Reading an antibody interface with an Enterococcus faecalis Cro/CI regulator

The starting design is an antibody Fv, a pair of heavy and light variable domains, set against a Cro/CI family transcriptional regulator from Enterococcus faecalis. It covers the target's N-terminus, the helix that follows, and a loop from later in the chain. No binding was measured; every structure and outcome here is a computed prediction.

Target sequence: MESRLLFLRIKNNYTQSFVSNYIHCSQSAYSRYESGATMVPVDILVKLSLLYSTSVDYILCLTDNPECYTKLNCITISNRK

Starting design: VH: QVQLQESGPGLVKPSETLSLTCTVSGFSVTSYRNHWVRQAPGKGLEWLGVIYLNRRTNYNTPFTSRLTISVDTSKNQFSLKLSSVTAADTAVYYCARSSSGALAHWGQGTLVTVSS VL: EIVLTQSPDFQSVTPKEKVTITCRASQSVDAALHWYQQKPDQSPKLLIKHASLLESGIPSRFSGSGSGTDFTLTINSLEAEDAATYYCQQSDNYPYTFGQGTKLEIK

Predicted complex (target, then binder):
């Protein structure tokens, strides 16, 4: 499955070791997530969205908007009052 | 192995619709963004557009009114239709798969000639 | 639209020499810049992704550098099979755009 994980890591000047430590997996497991050789677990996608301050949809190439959905979703939920 | 292969008519008449299909194997057409790129004879590469996992599309500005990219998940294919073609649309057409924006996998290309 | 300008357009080069090709973007593309090799009658082949990462199976004599607007592809000790046209491509924003190409020939 395609992702922006490689782009986001390079953009933030992170090593694979740094990211794998952040999400509590081996560097080799993270490398397989980043290359698309292994599907990324949902809980890891959520942690990565927090690390990069972006949405899971942006990470998965479903949108081109890098802004975090949490901000937009919270605004939408608040406005429903 | 990841493979992409273009197919379709090599000759199209002016004002008609150019229609091409890319058959992919080694991956699901819905797991990656898939692109069309063309190259006029002796010229550079021109990006035409992309279709997303969720079937959203983005087209290069000159083609927004004439280009349609679609996917057929049951056949593991994605397609290009370019309407109202002229001689300027004569080119080799490539399908390609991206990973984080890099086009790592390409079809072999198919020449489409627009001629009466 | 982001314009990529390559330099030079054409270069005739002696084997074993170092070759540099530049790509300049009209606005920052961060590291979202990729390099391709295309030989006559062949599909483009990805060489370098994200400015500096060598694609699997590409010889180590190829390298890339840069970020933002200025990027360089380097061939360290040119070989005869490196005669080809080279393109940069950005993926920072749609539409994706390519440079105009740099043709390398062997003297």
């Amino acid at each position: 499955m395609e992702s922006r994980l490689l782009f986001l890591r390079i953009k933030n000047n992170y090593t694979q070791s740094f990211v794998s430590n952040y999400i509590h997996c081996s560097q080799s497991a993270y490398s397989r997530y980043e290359s698309g050789a292994t599907m990324v677990p949902v809980d890891i996608l959520v942690k990565l969205s927090l690390l990069y301050s972006t949405s899971v949809d942006y990470i998965l190439c479903l949108t081109d908007n890098p802004e975090c959905y949490t901000k937009l979703n919270c605004i939408t939920i608040s406005n429903r009052k | 192995q990841v493979q992409l292969q273009e197919s379709g008519p090599g000759l199209v008449k002016p004002s008609e619709t150019l229609s091409l299909t890319c058959t992919v194997s080694g991956f699901s057409v819905t797991s990656y963004r898939n692109h069309w790129v063309r190259q006029a004879p002796g010229k550079g590469l021109e990006w035409l557009g992309v279709i997303y996992l969720n079937r959203r599309t983005n087209y290069n500005t000159p083609f927004t009114s004439r280009l349609t990219i679609s996917v057929d998940t049951s056949k593991n294919q994605f397609s290009l239709k370019l309407s109202s073609v002229t001689a300027a649309d004569t080119a080799v057409y490539y399908c390609a798969r991206s990973s984080s924006g890099a086009l790592a996998h390409w079809g072999q290309g198919t020449l489409v000639t627009v001629s009466s | 639209e982001i314009v990529l300008t390559q330099s030079p357009d054409f270069q005739s080069v002696t084997p074993k020499e170092k070759v540099t090709i530049t790509c300049r973007a009209s606005q920052s593309v961060d590291a979202a810049l990729h390099w391709y090799q295309q030989k006559p009658d062949q599909s483009p082949k990805l060489l370098i992704k994200h400015a500096s990462l060598l694609e699997s199976g590409i010889p180590s004599r190829f390298s890339g550098s840069g970020s933002g607007t200025d990027f360089t592809l380097t061939i360290n000790s040119l070989e005869a099979e490196d005669a080809a046209t080279y393109y940069c491509q950005q993926s920072d924003n749609y539409p994706y755009t390519f440079g105009q190409g740099t043709k390398l020939e062997i003297k």

Numbering is sequential along each chain and follows no antibody scheme. Binder residues are marked heavy or light, and all others belong to the target.

The heavy chain surrounds target Glu2, with a salt bridge from heavy Arg33, hydrogen bonds from heavy Ser31, Ser98 and Ser100, and packing from heavy Tyr32. Its CDR-H2 loop meets target Cys61, Leu62 and Asp64. The light chain lies along the helix at target Leu6, Phe7, Ile10 and Lys11, while light Tyr94 rests against Asp64. Each variant is built on, and compared with, the best design so far, called the working design.

1. Would heavy G101M, light N93K and light Y94R compromise the binder's hold on the target? Result: unlikely; the predicted hold tightens greatly. Heavy Gly101 only grazed Glu2, whereas methionine makes a backbone hydrogen bond to it and lays its side chain against Arg4 and Phe7. Light Arg94 adds a salt bridge to Asp64, and light Lys93 finds no lasting partner. Filling the space beside Phe7 and pairing opposite charges could both help, but their effects cannot be separated here. All three swaps enter the working design.

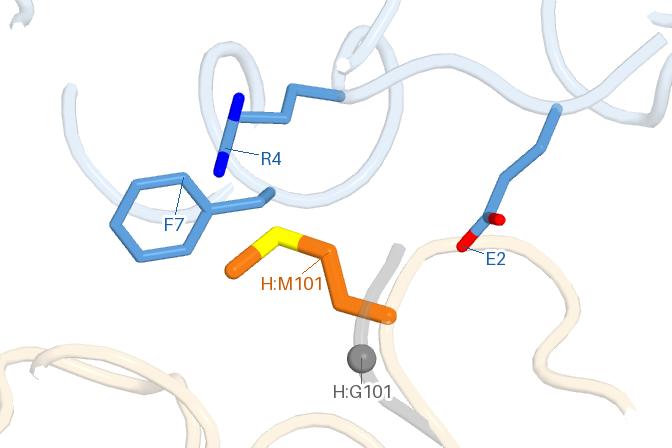
Heavy G101M beside target Glu2, Arg4 and Phe7, with the old side chain in gray, the new one in orange and target residues in blue. These views use one predicted model apiece and draw its polar contacts as dashes; the description keeps to bonds found in a majority of the models.

2. After light A31I and light R94F, how well does the design bind? Result: probably better than before. Light Ala31 scarcely reached the helix, but isoleucine settles against Phe7, Ile10 and Lys11, a largely nonpolar surface that should suit it. Light Phe94 gives up the salt bridge to Asp64, and heavy Arg33 picks one up. Fuller packing on the helix is a plausible reason for the gain, though neither swap is tested alone. Both carry forward.

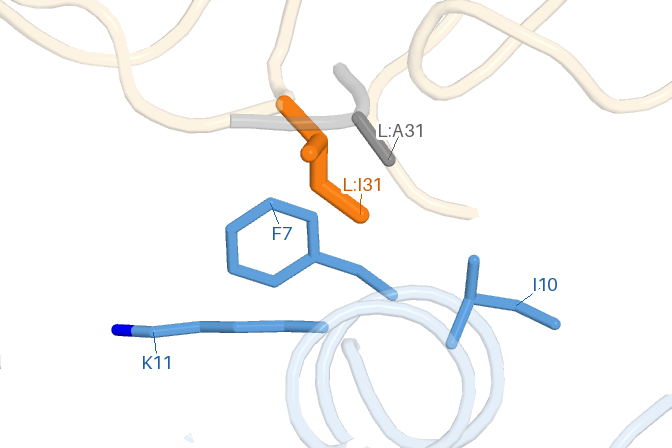
Light A31I with target Phe7, Ile10 and Lys11.

3. Is heavy Y52N a favourable change for binding? Result: yes, it is predicted to be favourable. The tyrosine lay against Cys61 and Leu62 and hydrogen-bonded to Asp64. Asparagine instead bonds to the backbone of Cys61, while heavy Arg33 lets go of Asp64 and light Lys49 touches Leu6. A smaller side chain may simply fit this target loop more comfortably than a ring. The swap is kept.

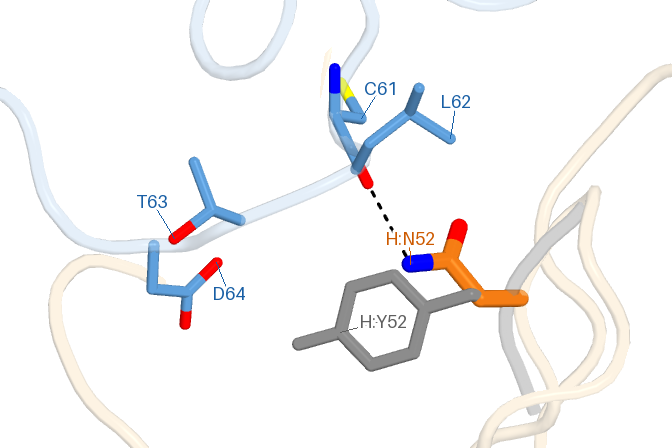
Heavy Y52N beside the target loop from Cys61 to Asp64.

4. Would heavy L53F with light F94M loosen the hold? Result: unlikely; it probably stays about the same. Phenylalanine at heavy 53 keeps the leucine's contact with Met1 and extends to Leu62. Light Met94 trades packing against Asp64 for a backbone hydrogen bond to it. Elsewhere, heavy Tyr32 and light Tyr96 lose their hydrogen bonds to Met1 and Asp64 respectively, so gains and losses may cancel. The working design is unchanged.

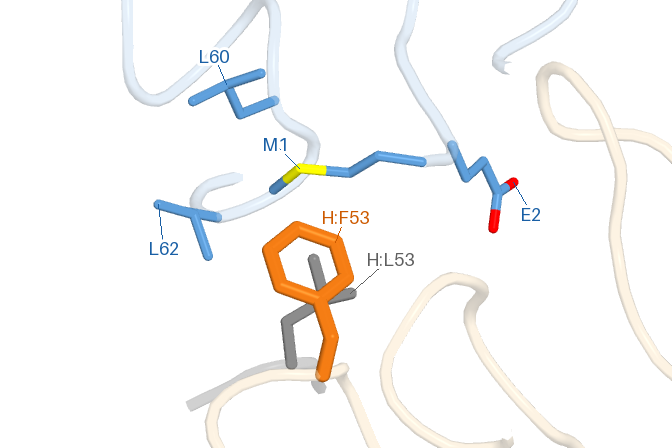
Heavy L53F with target Met1, Glu2, Leu60 and Leu62.

5. How well does the design bind after heavy S31I? Result: probably about as well as before. The hydrogen bond from heavy 31 to Glu2 runs from backbone to backbone, so it can survive a change of side chain. Isoleucine adds contact with Met1, but covering the very end of a chain may be worth little. Serine stays.

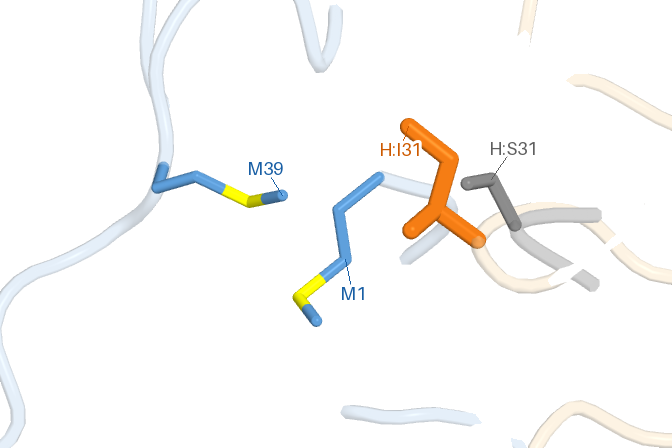
Heavy S31I with target Met1 and Met39.

6. Could you say whether heavy R33Y favours binding? Result: it is predicted to be strongly unfavourable. Tyrosine keeps the backbone hydrogen bond to Glu2 and adds hydrogen bonds to Cys61 and Asp64. However, the arginine's salt bridge and packing with Glu2 disappear, and heavy Met101 comes away from Phe7. New neutral bonds apparently cannot replace a positive partner for an enclosed carboxylate. The swap is dropped.

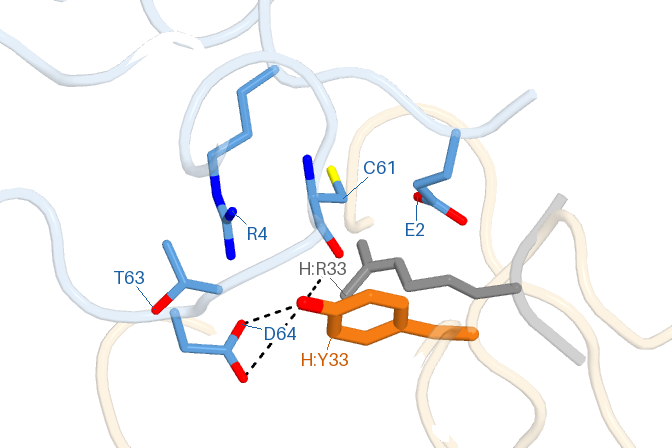
Heavy R33Y among target Glu2, Arg4, Cys61 and Asp64.

7. Would heavy N52L and light I31L weaken the binder's grip? Result: unlikely; the modelled grip is much the same. Heavy Leu52 exchanges the hydrogen bond to Cys61 for nonpolar contact with Leu62, and light Leu31 meets the same helix residues as isoleucine. This suggests that the earlier gain at heavy 52 owes more to removing tyrosine than to asparagine's particular bond. Neither swap is adopted.

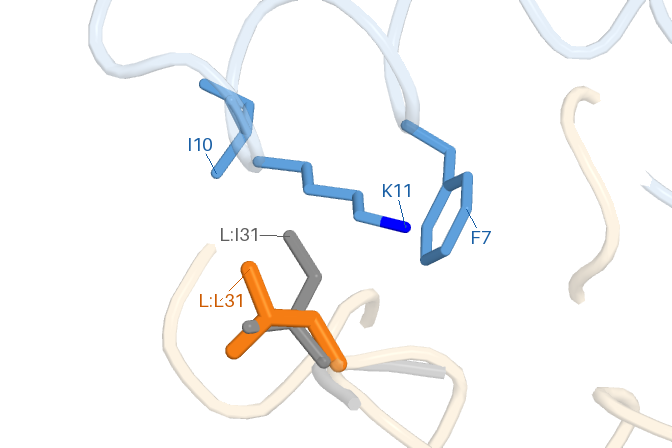
Light I31L with target Phe7, Ile10 and Lys11.

8. With heavy N54F and light D92N in place, how well does the design bind? Result: probably no better or worse. Heavy Asn54 only brushes Leu62 in the working design, while phenylalanine leans fully against it. Light 92 stays at the fringe of Asp64, whether charged or neutral. As in variant 4, added contact with Leu62 comes without a clear benefit, and the working design stands.

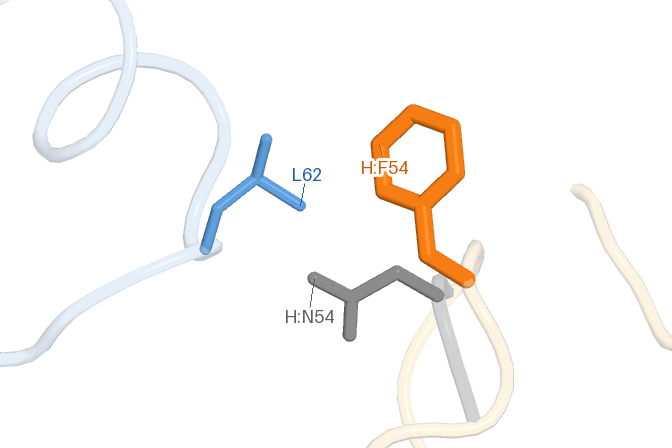
Heavy N54F next to target Leu62.

9. Are heavy R33K and light I31W favourable together? Result: no, predicted binding is far weaker. Heavy Lys33 keeps the positive charge and still touches Glu2, but its salt bridge goes to Asp64 instead. Light Trp31 retains Ile10 and Lys11 while losing Phe7, perhaps because the ring is too bulky to sit as isoleucine does. Either swap could be responsible, and both are discarded. Notice that conserving a charge need not conserve its partner.

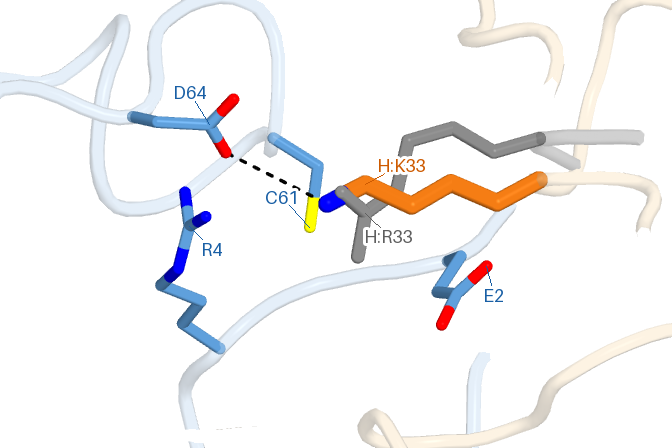
Heavy R33K with target Glu2, Arg4, Cys61 and Asp64.

10. Would heavy Y32D plus light Y96R compromise the hold? Result: yes, probably severely. Heavy Tyr32 covered Met1 and Glu2 and bonded to the Met1 backbone; aspartate loses nearly all of this and brings a negative charge toward Glu2. Light Arg96 replaces a hydrogen bond to Asp64 with a salt bridge, but sits close to the positive Arg4. Lost packing and repulsion may both contribute. Neither swap is kept.

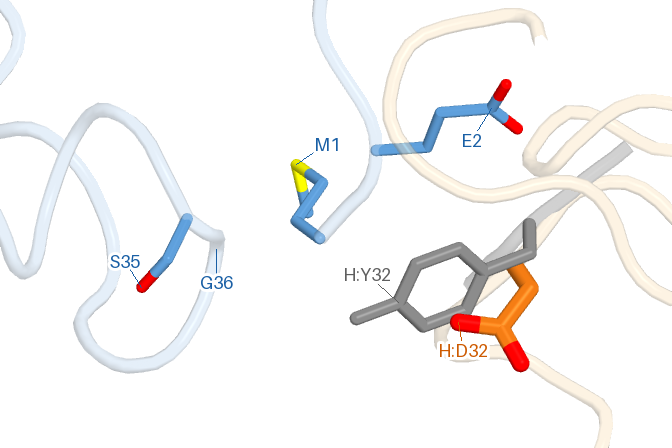
Heavy Y32D with target Met1, Glu2, Ser35 and Gly36.

11. After heavy S98K, how well does the design bind? Result: probably far less well. Lysine might seem a natural partner for Glu2, yet it hardly touches the residue to which serine was hydrogen-bonded. Heavy Met101 also loses its backbone bond to Glu2, and light Tyr96 its bond to Asp64. A likely reading is that this spot has room only for a small side chain. Serine remains.

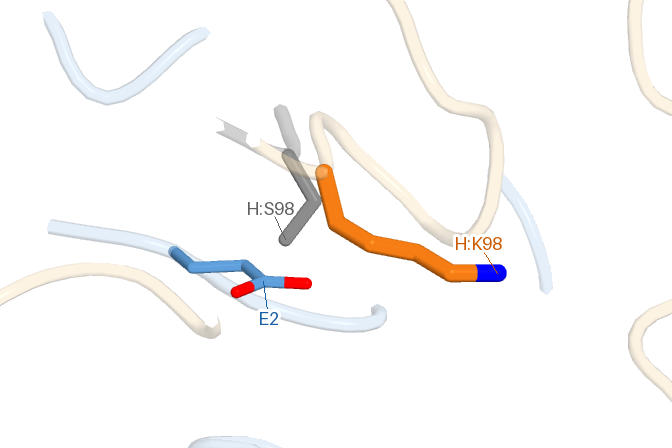
Heavy S98K near target Glu2.

12. Would you call heavy M101E with light F94Y a favourable change? Result: no, the prediction is strongly unfavourable. Heavy Glu101 forms a salt bridge with Arg4 and still touches Phe7, but lacks methionine's packing against Arg4 and backbone bond to Glu2. Light Tyr94 rests on Asp64 much as phenylalanine did. Burying an acid near Phe7 and Glu2 may cost more than the salt bridge returns, although the swaps are not separated. Both are set aside.

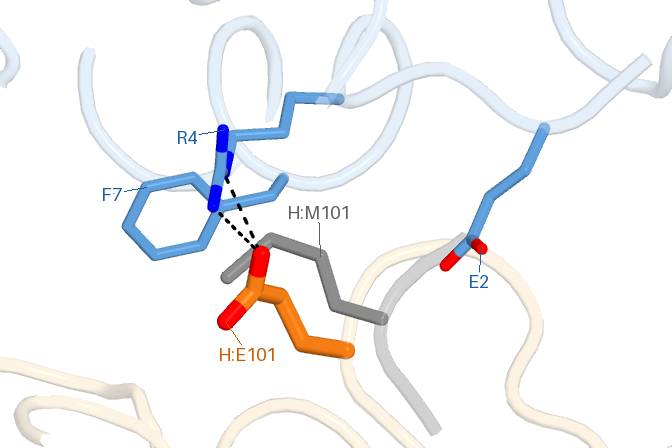
Heavy M101E with target Glu2, Arg4 and Phe7.

13. Would heavy M101I and light F94R loosen the hold? Result: unlikely; it probably tightens. Heavy Ile101 preserves methionine's contacts with Glu2, Arg4 and Phe7 using a less flexible side chain. Light Arg94 keeps the packing against Asp64, adds a salt bridge and a backbone hydrogen bond to it, and bonds to the Cys61 backbone, though it also approaches the like charge of Arg4. Either swap might supply the gain, and both join the working design.

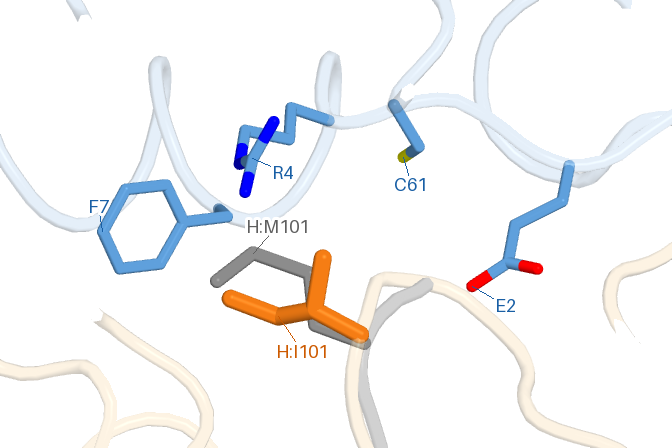
Heavy M101I with target Glu2, Arg4, Phe7 and Cys61.

14. How well does the design bind after light R94P? Result: probably about as well as before. Proline still lies against Asp64 but makes none of arginine's polar bonds. Those bonds therefore seem to bring little net benefit, perhaps because repulsion from Arg4 offsets them. A residue with many contacts can still be replaceable. The working design keeps arginine.

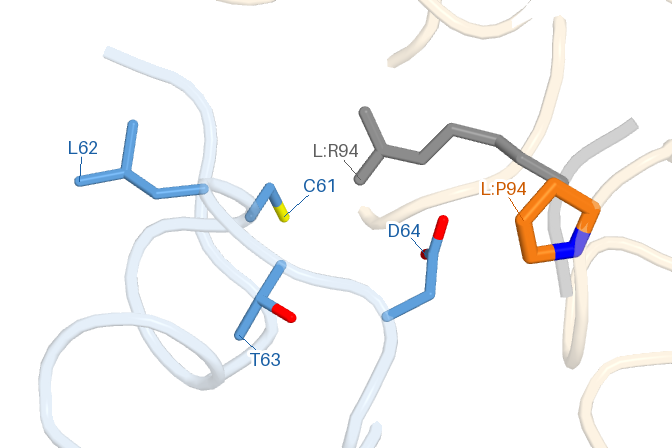
Light R94P beside target Cys61, Leu62, Thr63 and Asp64.

15. Is the combination of heavy R33L and heavy S100L favourable? Result: no, binding is expected to weaken. Heavy Leu33 keeps the packing against Glu2 and Cys61 and the backbone bond, but cannot form the salt bridge. Heavy Leu100 retains serine's contact with Leu6, reaches Ser35 and adds a backbone bond to Glu2, while the light chain loses contacts with Asp64. The decline fits the other replacements of heavy Arg33, all of which lose the Glu2 salt bridge, though the second swap's share is unknown. Neither is carried forward.

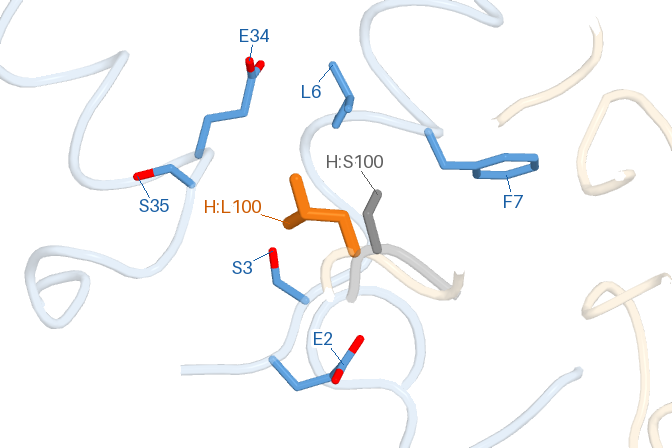
Heavy S100L with target Glu2, Leu6, Phe7 and Ser35.

The best design overall is variant 13, predicted to bind far better than the start. It differs from the start by heavy Y52N and G101I and light A31I, N93K and Y94R, and its interface is modelled with confidence.

Final design: VH: QVQLQESGPGLVKPSETLSLTCTVSGFSVTSYRNHWVRQAPGKGLEWLGVINLNRRTNYNTPFTSRLTISVDTSKNQFSLKLSSVTAADTAVYYCARSSSIALAHWGQGTLVTVSS VL: EIVLTQSPDFQSVTPKEKVTITCRASQSVDIALHWYQQKPDQSPKLLIKHASLLESGIPSRFSGSGSGTDFTLTINSLEAEDAATYYCQQSDKRPYTFGQGTKLEIK

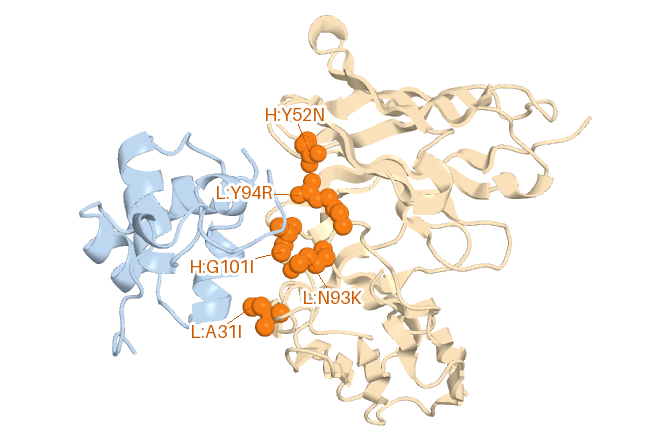
The whole final complex, with the target in pale blue, the binder in pale orange and side chains that differ from the start as orange spheres.

What does this target want from a binder? Above all, the predictions favour a close-fitting site for target Glu2: arginine at heavy 33 for the salt bridge, a small hydrogen-bonding serine at heavy 98, and probably tyrosine at heavy 32 as a cover. On the evidence of combined swaps, they also favour medium-sized nonpolar side chains around target Phe7, with isoleucine or methionine at heavy 101 and isoleucine or leucine at light 31. Heavy 52 appears to prefer something smaller than tyrosine, while heavy 31, 53 and 54 and light 92 and 94 tolerate change.

The predictions argue most directly against replacing heavy Arg33 or putting a long side chain such as lysine at heavy 98. Paired swaps also caution against acids at heavy 32 or 101, tryptophan at light 31 and arginine at light 96. In these models, no new contact with target Asp64 or Arg4 makes up for a disrupted hold on Glu2.